The target was a DUF192 domain-containing protein from Streptomyces.

Target sequence: MPMLTTPETPHPVPLEVARSAQSRRRGLLGRDGIDGALLLSPASAVHTLGMRFPIDVAYLDRTLRVMAVRTMPPGRVGLPRPGARHVLEAEAGAMERWGIRPGVRVGIRDP

Starting antibody Fv, with heavy (H:) and light (L:) chains each numbered sequentially: VH: QVQLVQSGAEVKKPGASVKVSCKAFGYTFTDYYMHWVRQAPGQGLEWVGWIDLNNGETNYAQKFQGRVTMTRDTSISTAYMELSRLRSDDTAVYYCARQDDIHPGLDIWGQGTMVTVSS VL: DIQMTQSPSSVSASVGDRVTIACRASESIENNLNWYQQRPGKAPQLLIYAATNLQSGVPSRFSGSGSGTDFTLTINSLQPEDFATYYCQQDGPKTSTFGGGTKLEIK

Predicted structure:
Amino acid sequence: MPMLTTPETPHPVPLEVARSAQSRRRGLLGRDGIDGALLLSPASAVHTLGMRFPIDVAYLDRTLRVMAVRTMPPGRVGLPRPGARHVLEAEAGAMERWGIRPGVRVGIRDP
Amino acid sequence: QVQLVQSGAEVKKPGASVKVSCKAFGYTFTDYYMHWVRQAPGQGLEWVGWIDLNNGETNYAQKFQGRVTMTRDTSISTAYMELSRLRSDDTAVYYCARQDDIHPGLDIWGQGTMVTVSS
Amino acid sequence: DIQMTQSPSSVSASVGDRVTIACRASESIENNLNWYQQRPGKAPQLLIYAATNLQSGVPSRFSGSGSGTDFTLTINSLQPEDFATYYCQQDGPKTSTFGGGTKLEIK
């Protein structure tokens, strides 16, 4: 299982990666939460239509640097962010706990 | 096995154009960026540009802007770099190198294509 | 444009030595710095990505450190096969830049 890493936390976070158009469209739909994070790639926008829980959304540039972080309740449509190449999704509050904020560059470690 | 195979050496006159191909094997082509990096004889590495193999977006080094065009054909897993208005100082080995779009670093490189521009 | 400056341009060392190679960026690049080894006549090979992460298959005697503007590649216990030229690379959101290279010669 891939792991999400940050410069500020010593323990990696479980990461799911969605690359196909089908998996990116599905996202976290049908779930009541997520243990860890989901990366949508490529992606520059996100919506929470049909979602059952609020999420934190981080927009990443091509180098995995955080451009912006937002908390989105269910039933919202997020504006596309120019220059974003990836979207990272987690349960609301998780990005703050992991130190994921604008300017931070995250990493992905393969098993 | 994962590899990048480039087209053969080229000899060109000044003012001509060259198009180098880079064919990918053994992985999902559109999950990557393709970078092009050149090296003049006895010199260091010089970044030319990259192409996002998923959507075709490109970025070029300033000195090549207006002379280089990077394209890809996803149906045959092949990237291309075309350099126009060739000069003798364009003589170099041209490498393609992939970057996973979720990992940094150019982890697999082609064998290189020698382009010689002689007057 | 971000400038990458490597030092030294060349270094001579003996097998078993500890060697350090420096790379400096003209502005902060956080940890967006990769290291490559190029043996004569060969394509470069990735050693270190994101300043500190060892690429799969690279011997543990190689390590990377630094963040911001100042970065170091260290080879602990130099081996004969480490004779090569080493390059740093920054890879920003739009463009990328290589350092000028450091040639490592073994005495």

All structures and shifts in binding were predicted by computation, and none was checked experimentally.

## Design 1: L:P93D

The change L:P93D, in CDR-L3, ranked far lower than the starting antibody, which remained the template. L:Pro93 had only grazed target Asp61, Arg62 and Thr63, and the variant could not be placed reliably on the target. Proline may have mattered mainly by shaping the loop, although repulsion between the new carboxylate and target Asp61 was also plausible.

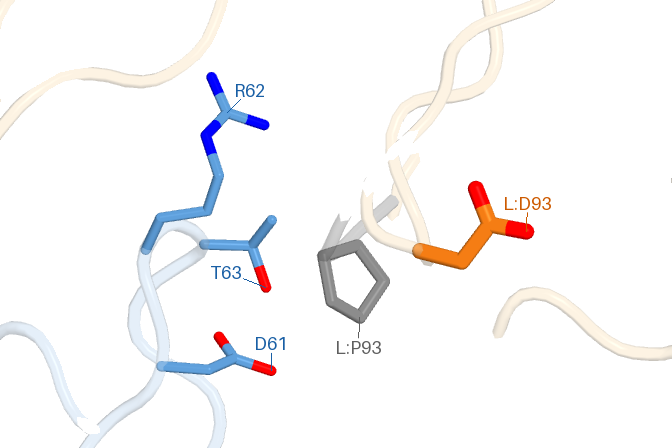
L:P93D is overlaid on the template's pose, with the old side chain gray, the new one orange, and target Asp61, Arg62 and Thr63 blue. Only one of the repeated predictions is pictured each time, with dashes for its possible hydrogen bonds; the description keeps to bonds found in a majority of the models.

## Design 2: L:N53D

With L:N53D, in CDR-L2, the modelled interaction got weaker, and the change was dropped. L:Asn53 had made no persistent contact with the target, yet the aspartate variant had no dependable binding pose. The contacts did not explain the loss.

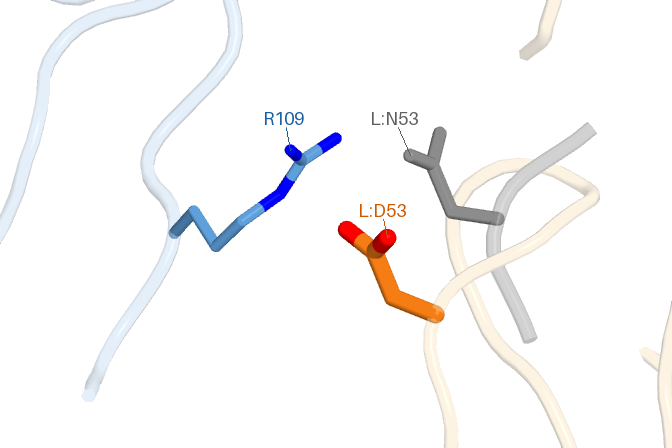
L:N53D is shown with target Arg109.

## Design 3: L:D91Q

L:D91Q, in CDR-L3, was far inferior to the template by the score. L:Asp91 had formed a salt bridge with Arg62, in a target loop, and with glutamine the arrangement of the complex became uncertain. An amide can accept a hydrogen bond from arginine but cannot balance its charge, so the carboxylate probably mattered. Aspartate was retained.

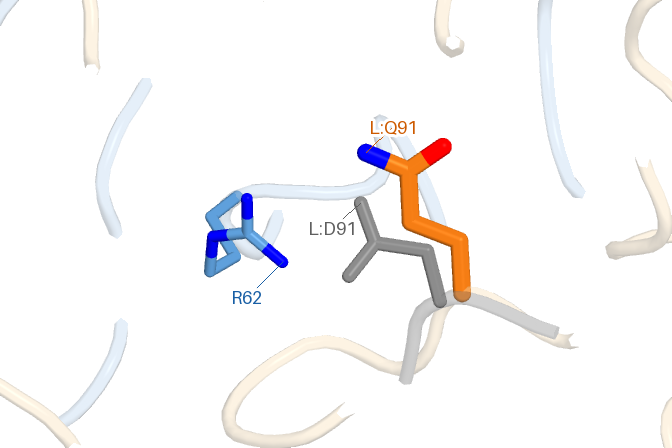
L:D91Q is superimposed on the template's pose beside target Arg62.

## Design 4: L:G92Y

At the next position, L:G92Y made the modelled interaction much weaker and was discarded. The backbone of L:Gly92 had hydrogen-bonded to target Arg62, whereas the variant gave no trustworthy pose. Glycine permits close approach and unusual backbone angles, either of which a bulky tyrosine could have prevented.

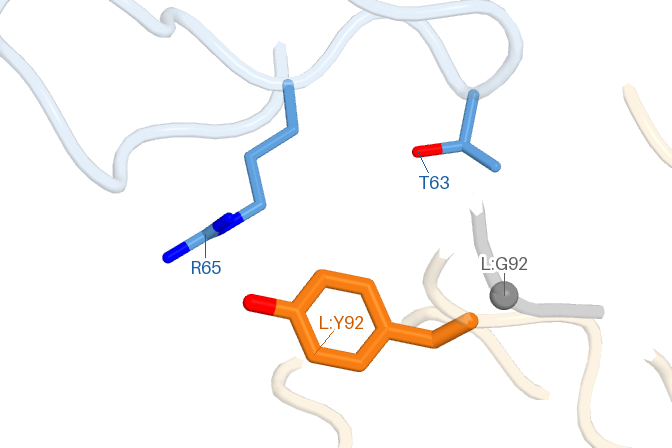
L:G92Y is laid onto the template's pose with target Thr63 and Arg65.

## Design 5: H:D100G

The design carrying H:D100G, in CDR-H3, ranked far lower, leaving the template unchanged. H:Asp100 had made a salt bridge with target Arg19, and no reliable complex emerged without it. Losing that charge pair was the simplest explanation, though glycine may also have loosened the loop.

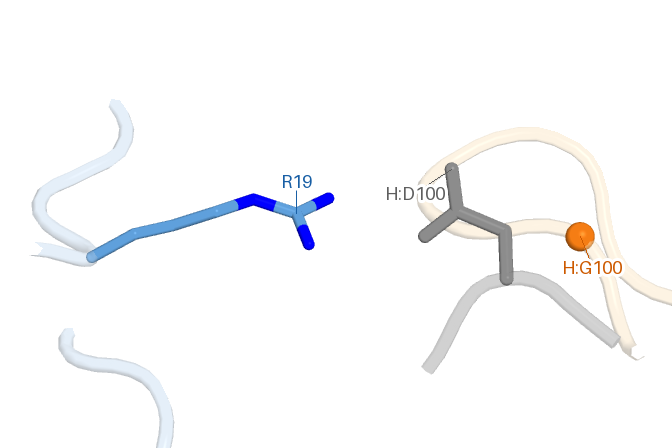
H:D100G is overlaid on the template's pose next to target Arg19.

## Design 6: H:Y33D

In CDR-H1, H:Y33D greatly weakened the modelled interaction and was not kept. H:Tyr33 had engaged two target arginines, resting against Arg62 and hydrogen-bonding to Arg85. The variant's placement was uncertain. Although aspartate complements arginine in charge, it probably lacked the reach and broad aromatic face needed to serve both partners.

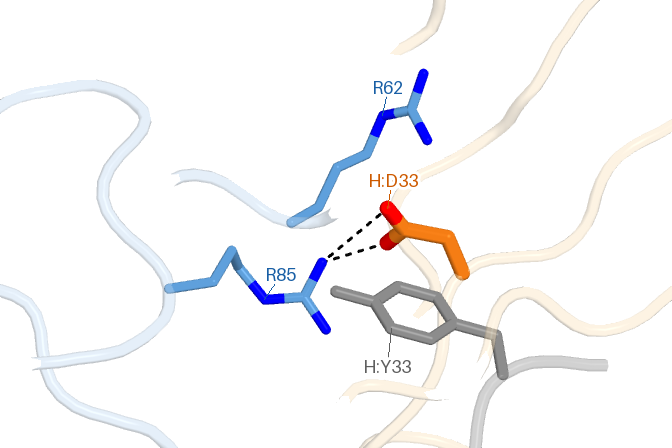
H:Y33D is shown with target Arg62 and Arg85.

## Design 7: L:N31F

L:N31F, in CDR-L1, was markedly inferior by the score and was set aside. L:Asn31 had hydrogen-bonded to target Arg105 through both backbone and side chain, while the variant had no well-defined pose. Phenylalanine cannot reproduce the amide's hydrogen bond, and its bulk may have disturbed the backbone contact too.

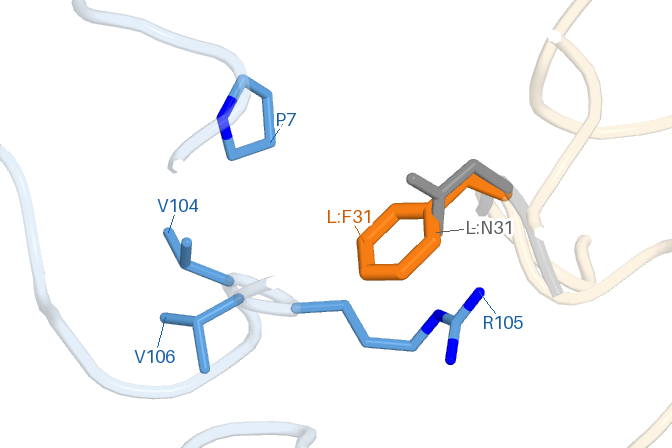
L:N31F is superimposed on the template's pose with target Pro7, Val104, Arg105 and Val106.

## Design 8: H:Q99Y

The CDR-H3 change H:Q99Y ranked far below the template, so glutamine stayed. H:Gln99 had made a hydrogen bond to target Arg62, and the tyrosine variant could not be positioned with confidence. Both antibody chains already gathered around that arginine, perhaps leaving too little room for a rigid ring.

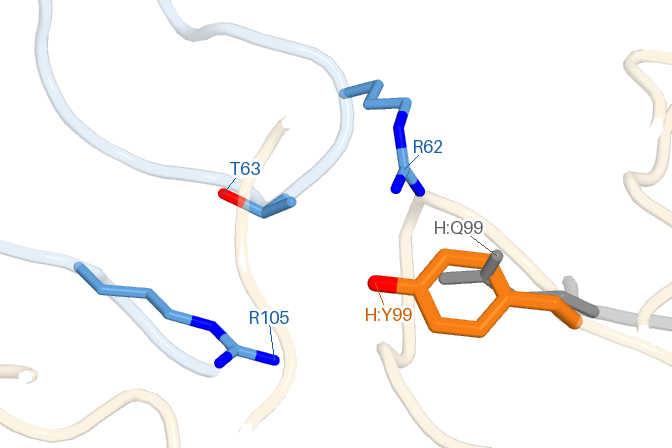
H:Q99Y appears with target Arg62, Thr63 and Arg105.

## Design 9: H:H103R

With H:H103R, in CDR-H3, the modelled interaction got stronger, and this design became the template. H:His103 had lain against target Ile108, hydrogen-bonding to its backbone and to target Asp110. Arginine exchanged these contacts for a salt bridge with Asp110, while H:Asn54 gained packing against target Pro42. The new positive charge also sat near target Arg19, but the gains apparently outweighed both that repulsion and the lost histidine contacts.

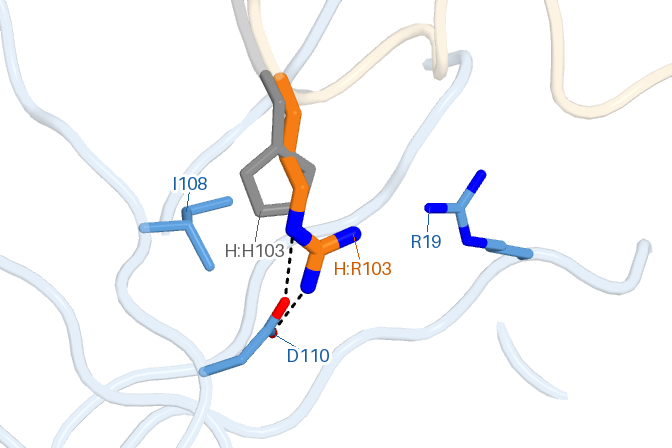
H:H103R is shown with target Arg19, Ile108 and Asp110.

## Design 10: H:E57W

H:E57W, in CDR-H2, ranked about level with the new template and was not adopted. Neither glutamate nor tryptophan kept up any contact with the target. The position seemed to lie outside the working interface, which would explain its tolerance of such different size and charge.

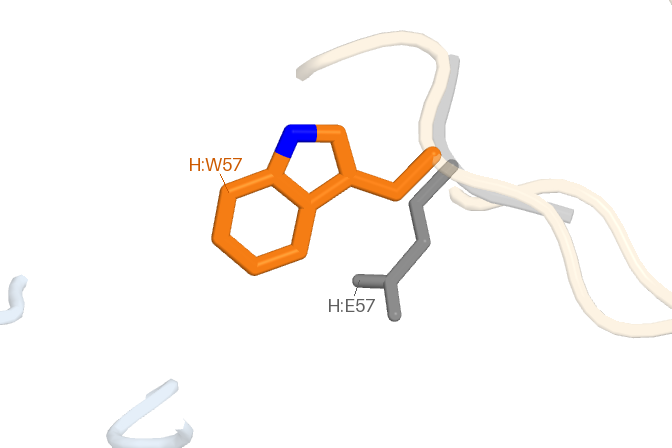
H:E57W is shown with no target residue near enough to be drawn.

## Design 11: H:R103L

H:R103L was far inferior by the score, and the template kept its arginine. Leucine removed the like charge near target Arg19, but also the means of pairing with target Asp110, and no credible pose was found. Histidine and arginine had both engaged that carboxylate, suggesting that the position needed a hydrogen-bond donor, preferably a charged one.

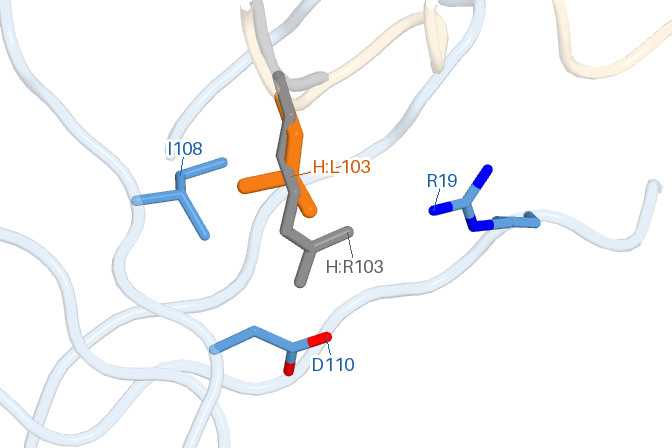
H:R103L appears with target Arg19, Ile108 and Asp110.

## Design 12: H:D100G with H:Arg103

Made on the template containing H:Arg103, H:D100G again ranked far lower and was rejected. This time the variant's contacts could be followed. Glycine offered nothing in place of the salt bridge to target Arg19, and H:Asp31 also lost its salt bridge, packing and backbone hydrogen bond with that residue. Target Arg85 gained a backbone hydrogen bond from H:Asp31 and packing from H:Tyr33, evidently without compensating. H:Asp100 thus appeared to support a wider network around Arg19.

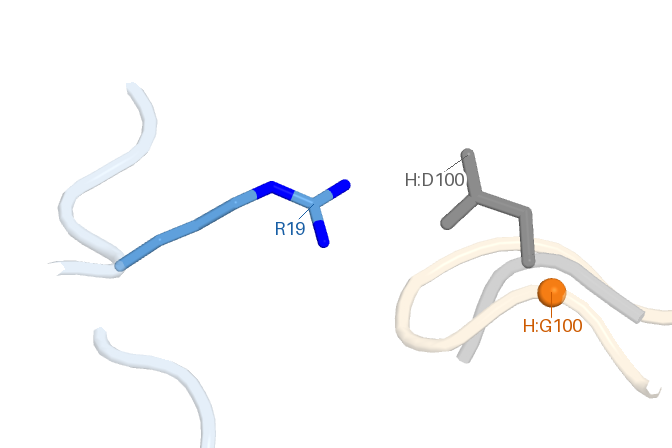
H:D100G is shown with target Arg19.

## Design 13: H:Q99E

The modelled interaction got weaker with H:Q99E, which was not carried forward. The hydrogen bond to target Arg62 became a salt bridge. H:Asp101 and H:Arg103 gained packing against target His86 and Asp110, respectively, while H:Asn54 lost its contact with target Pro42. These contacts alone did not account for the decline. Since Arg62 already paired with L:Asp91, another carboxylate may have cost more in shedding water than it returned in attraction.

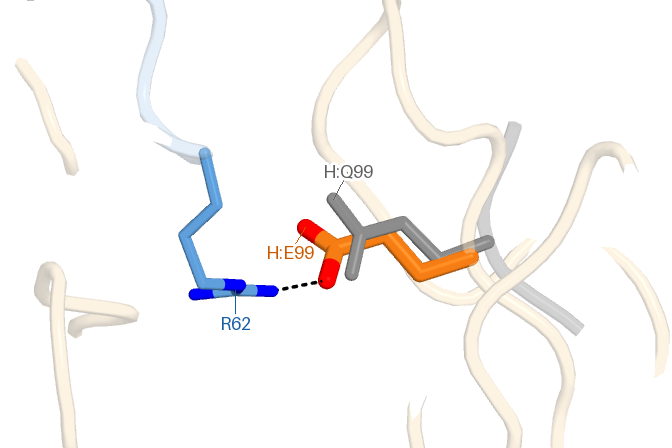
H:Q99E is drawn beside target Arg62.

## Design 14: L:G92E

L:G92E ranked far lower than the template, and glycine was retained. Where L:Gly92 had offered a backbone hydrogen bond to target Arg62, glutamate left the binding geometry unresolved. Both an aromatic and an acidic replacement had now fared poorly, pointing to a need for glycine's small size or backbone freedom.

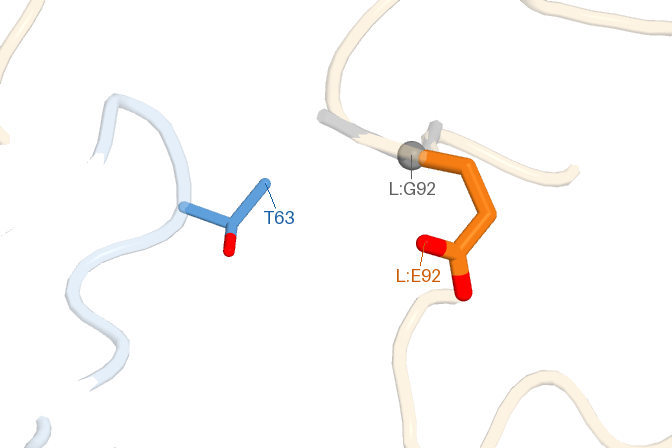
L:G92E is shown with target Thr63.

## Design 15: H:D101G

H:D101G, in CDR-H3, was superior by the score and was carried forward. H:Asp101 had formed salt bridges with target Arg19 and Arg85, packed against Arg85, and made a hydrogen bond to target Ser41 and a backbone hydrogen bond to target His86. Glycine only brushed these residues. H:Asp31 also lost its backbone hydrogen bond to Arg19, and H:Ile102 its packing against target Val17.

These losses did not explain the improvement. Possibly the aspartate had been costly to bury, or glycine relieved strain in the loop. The same substitution had the opposite effect at neighbouring H:Asp100, so a salt bridge alone was a poor guide to a residue's worth.

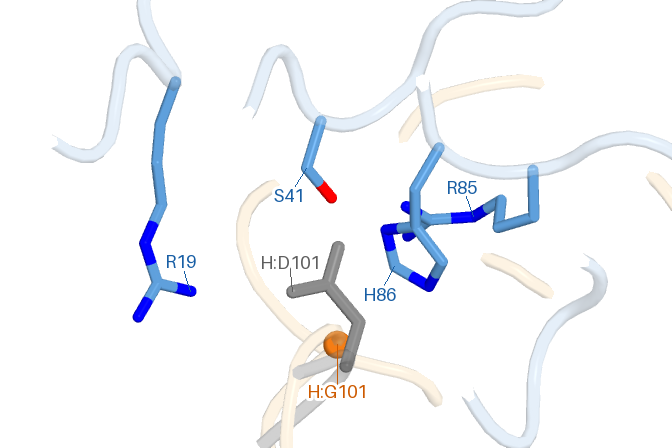
H:D101G appears with target Arg19, Ser41, Arg85 and His86.

## The resulting antibody

Design 15, combining H:H103R and H:D101G, was the best overall. It ranked far higher than the starting antibody, and its interface was predicted with moderate confidence.

Final sequence: VH: QVQLVQSGAEVKKPGASVKVSCKAFGYTFTDYYMHWVRQAPGQGLEWVGWIDLNNGETNYAQKFQGRVTMTRDTSISTAYMELSRLRSDDTAVYYCARQDGIRPGLDIWGQGTMVTVSS VL: DIQMTQSPSSVSASVGDRVTIACRASESIENNLNWYQQRPGKAPQLLIYAATNLQSGVPSRFSGSGSGTDFTLTINSLQPEDFATYYCQQDGPKTSTFGGGTKLEIK

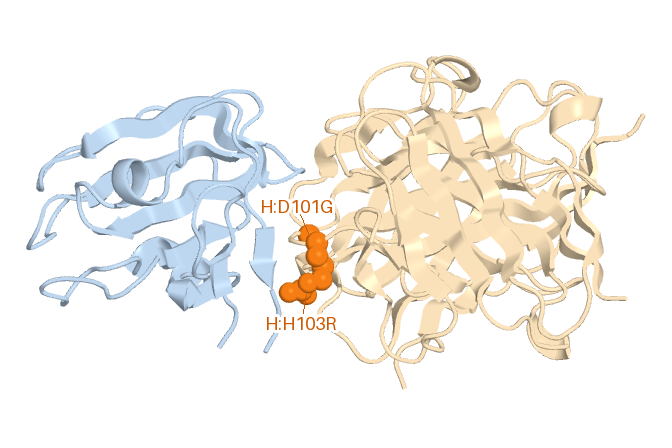
The final complex is shown with the target pale blue, the antibody pale orange, and the side chains that differ from the start as orange spheres.

## What the predictions favored

The target presented an arginine-rich surface, and the predictions favored precisely placed partners for it. Target Arg62 was held by an acid at L:Asp91, a neutral amide at H:Gln99, the backbone of L:Gly92, and the aromatic rings of H:Tyr33 and H:Trp50. Target Arg19 called for the acid at H:Asp100, while glycine was preferred to aspartate at H:101. Target Asp110 was best met by arginine at H:103, ahead of histidine and far ahead of leucine.

Small polar side chains suited target Arg105, which hydrogen-bonded to L:Asn31 and L:Asn32, although only the former was varied. Also untested were H:Trp50, the salt bridges from H:Asp52 to target Arg85 and from L:Glu30 to target Arg65, and the packing of H:Ile102 against target Arg19, Leu39 and Ile108.

The predictions disfavored aromatic bulk at L:31, L:92 and H:99. They also disfavored adding negative charge merely because the surface was positive, since new acids at H:33, H:99, L:53, L:92 and L:93 all ranked lower. The preferred binder kept its acids at L:91 and H:100, preserved the glycine and proline of CDR-L3, and offered a positive charge to target Asp110.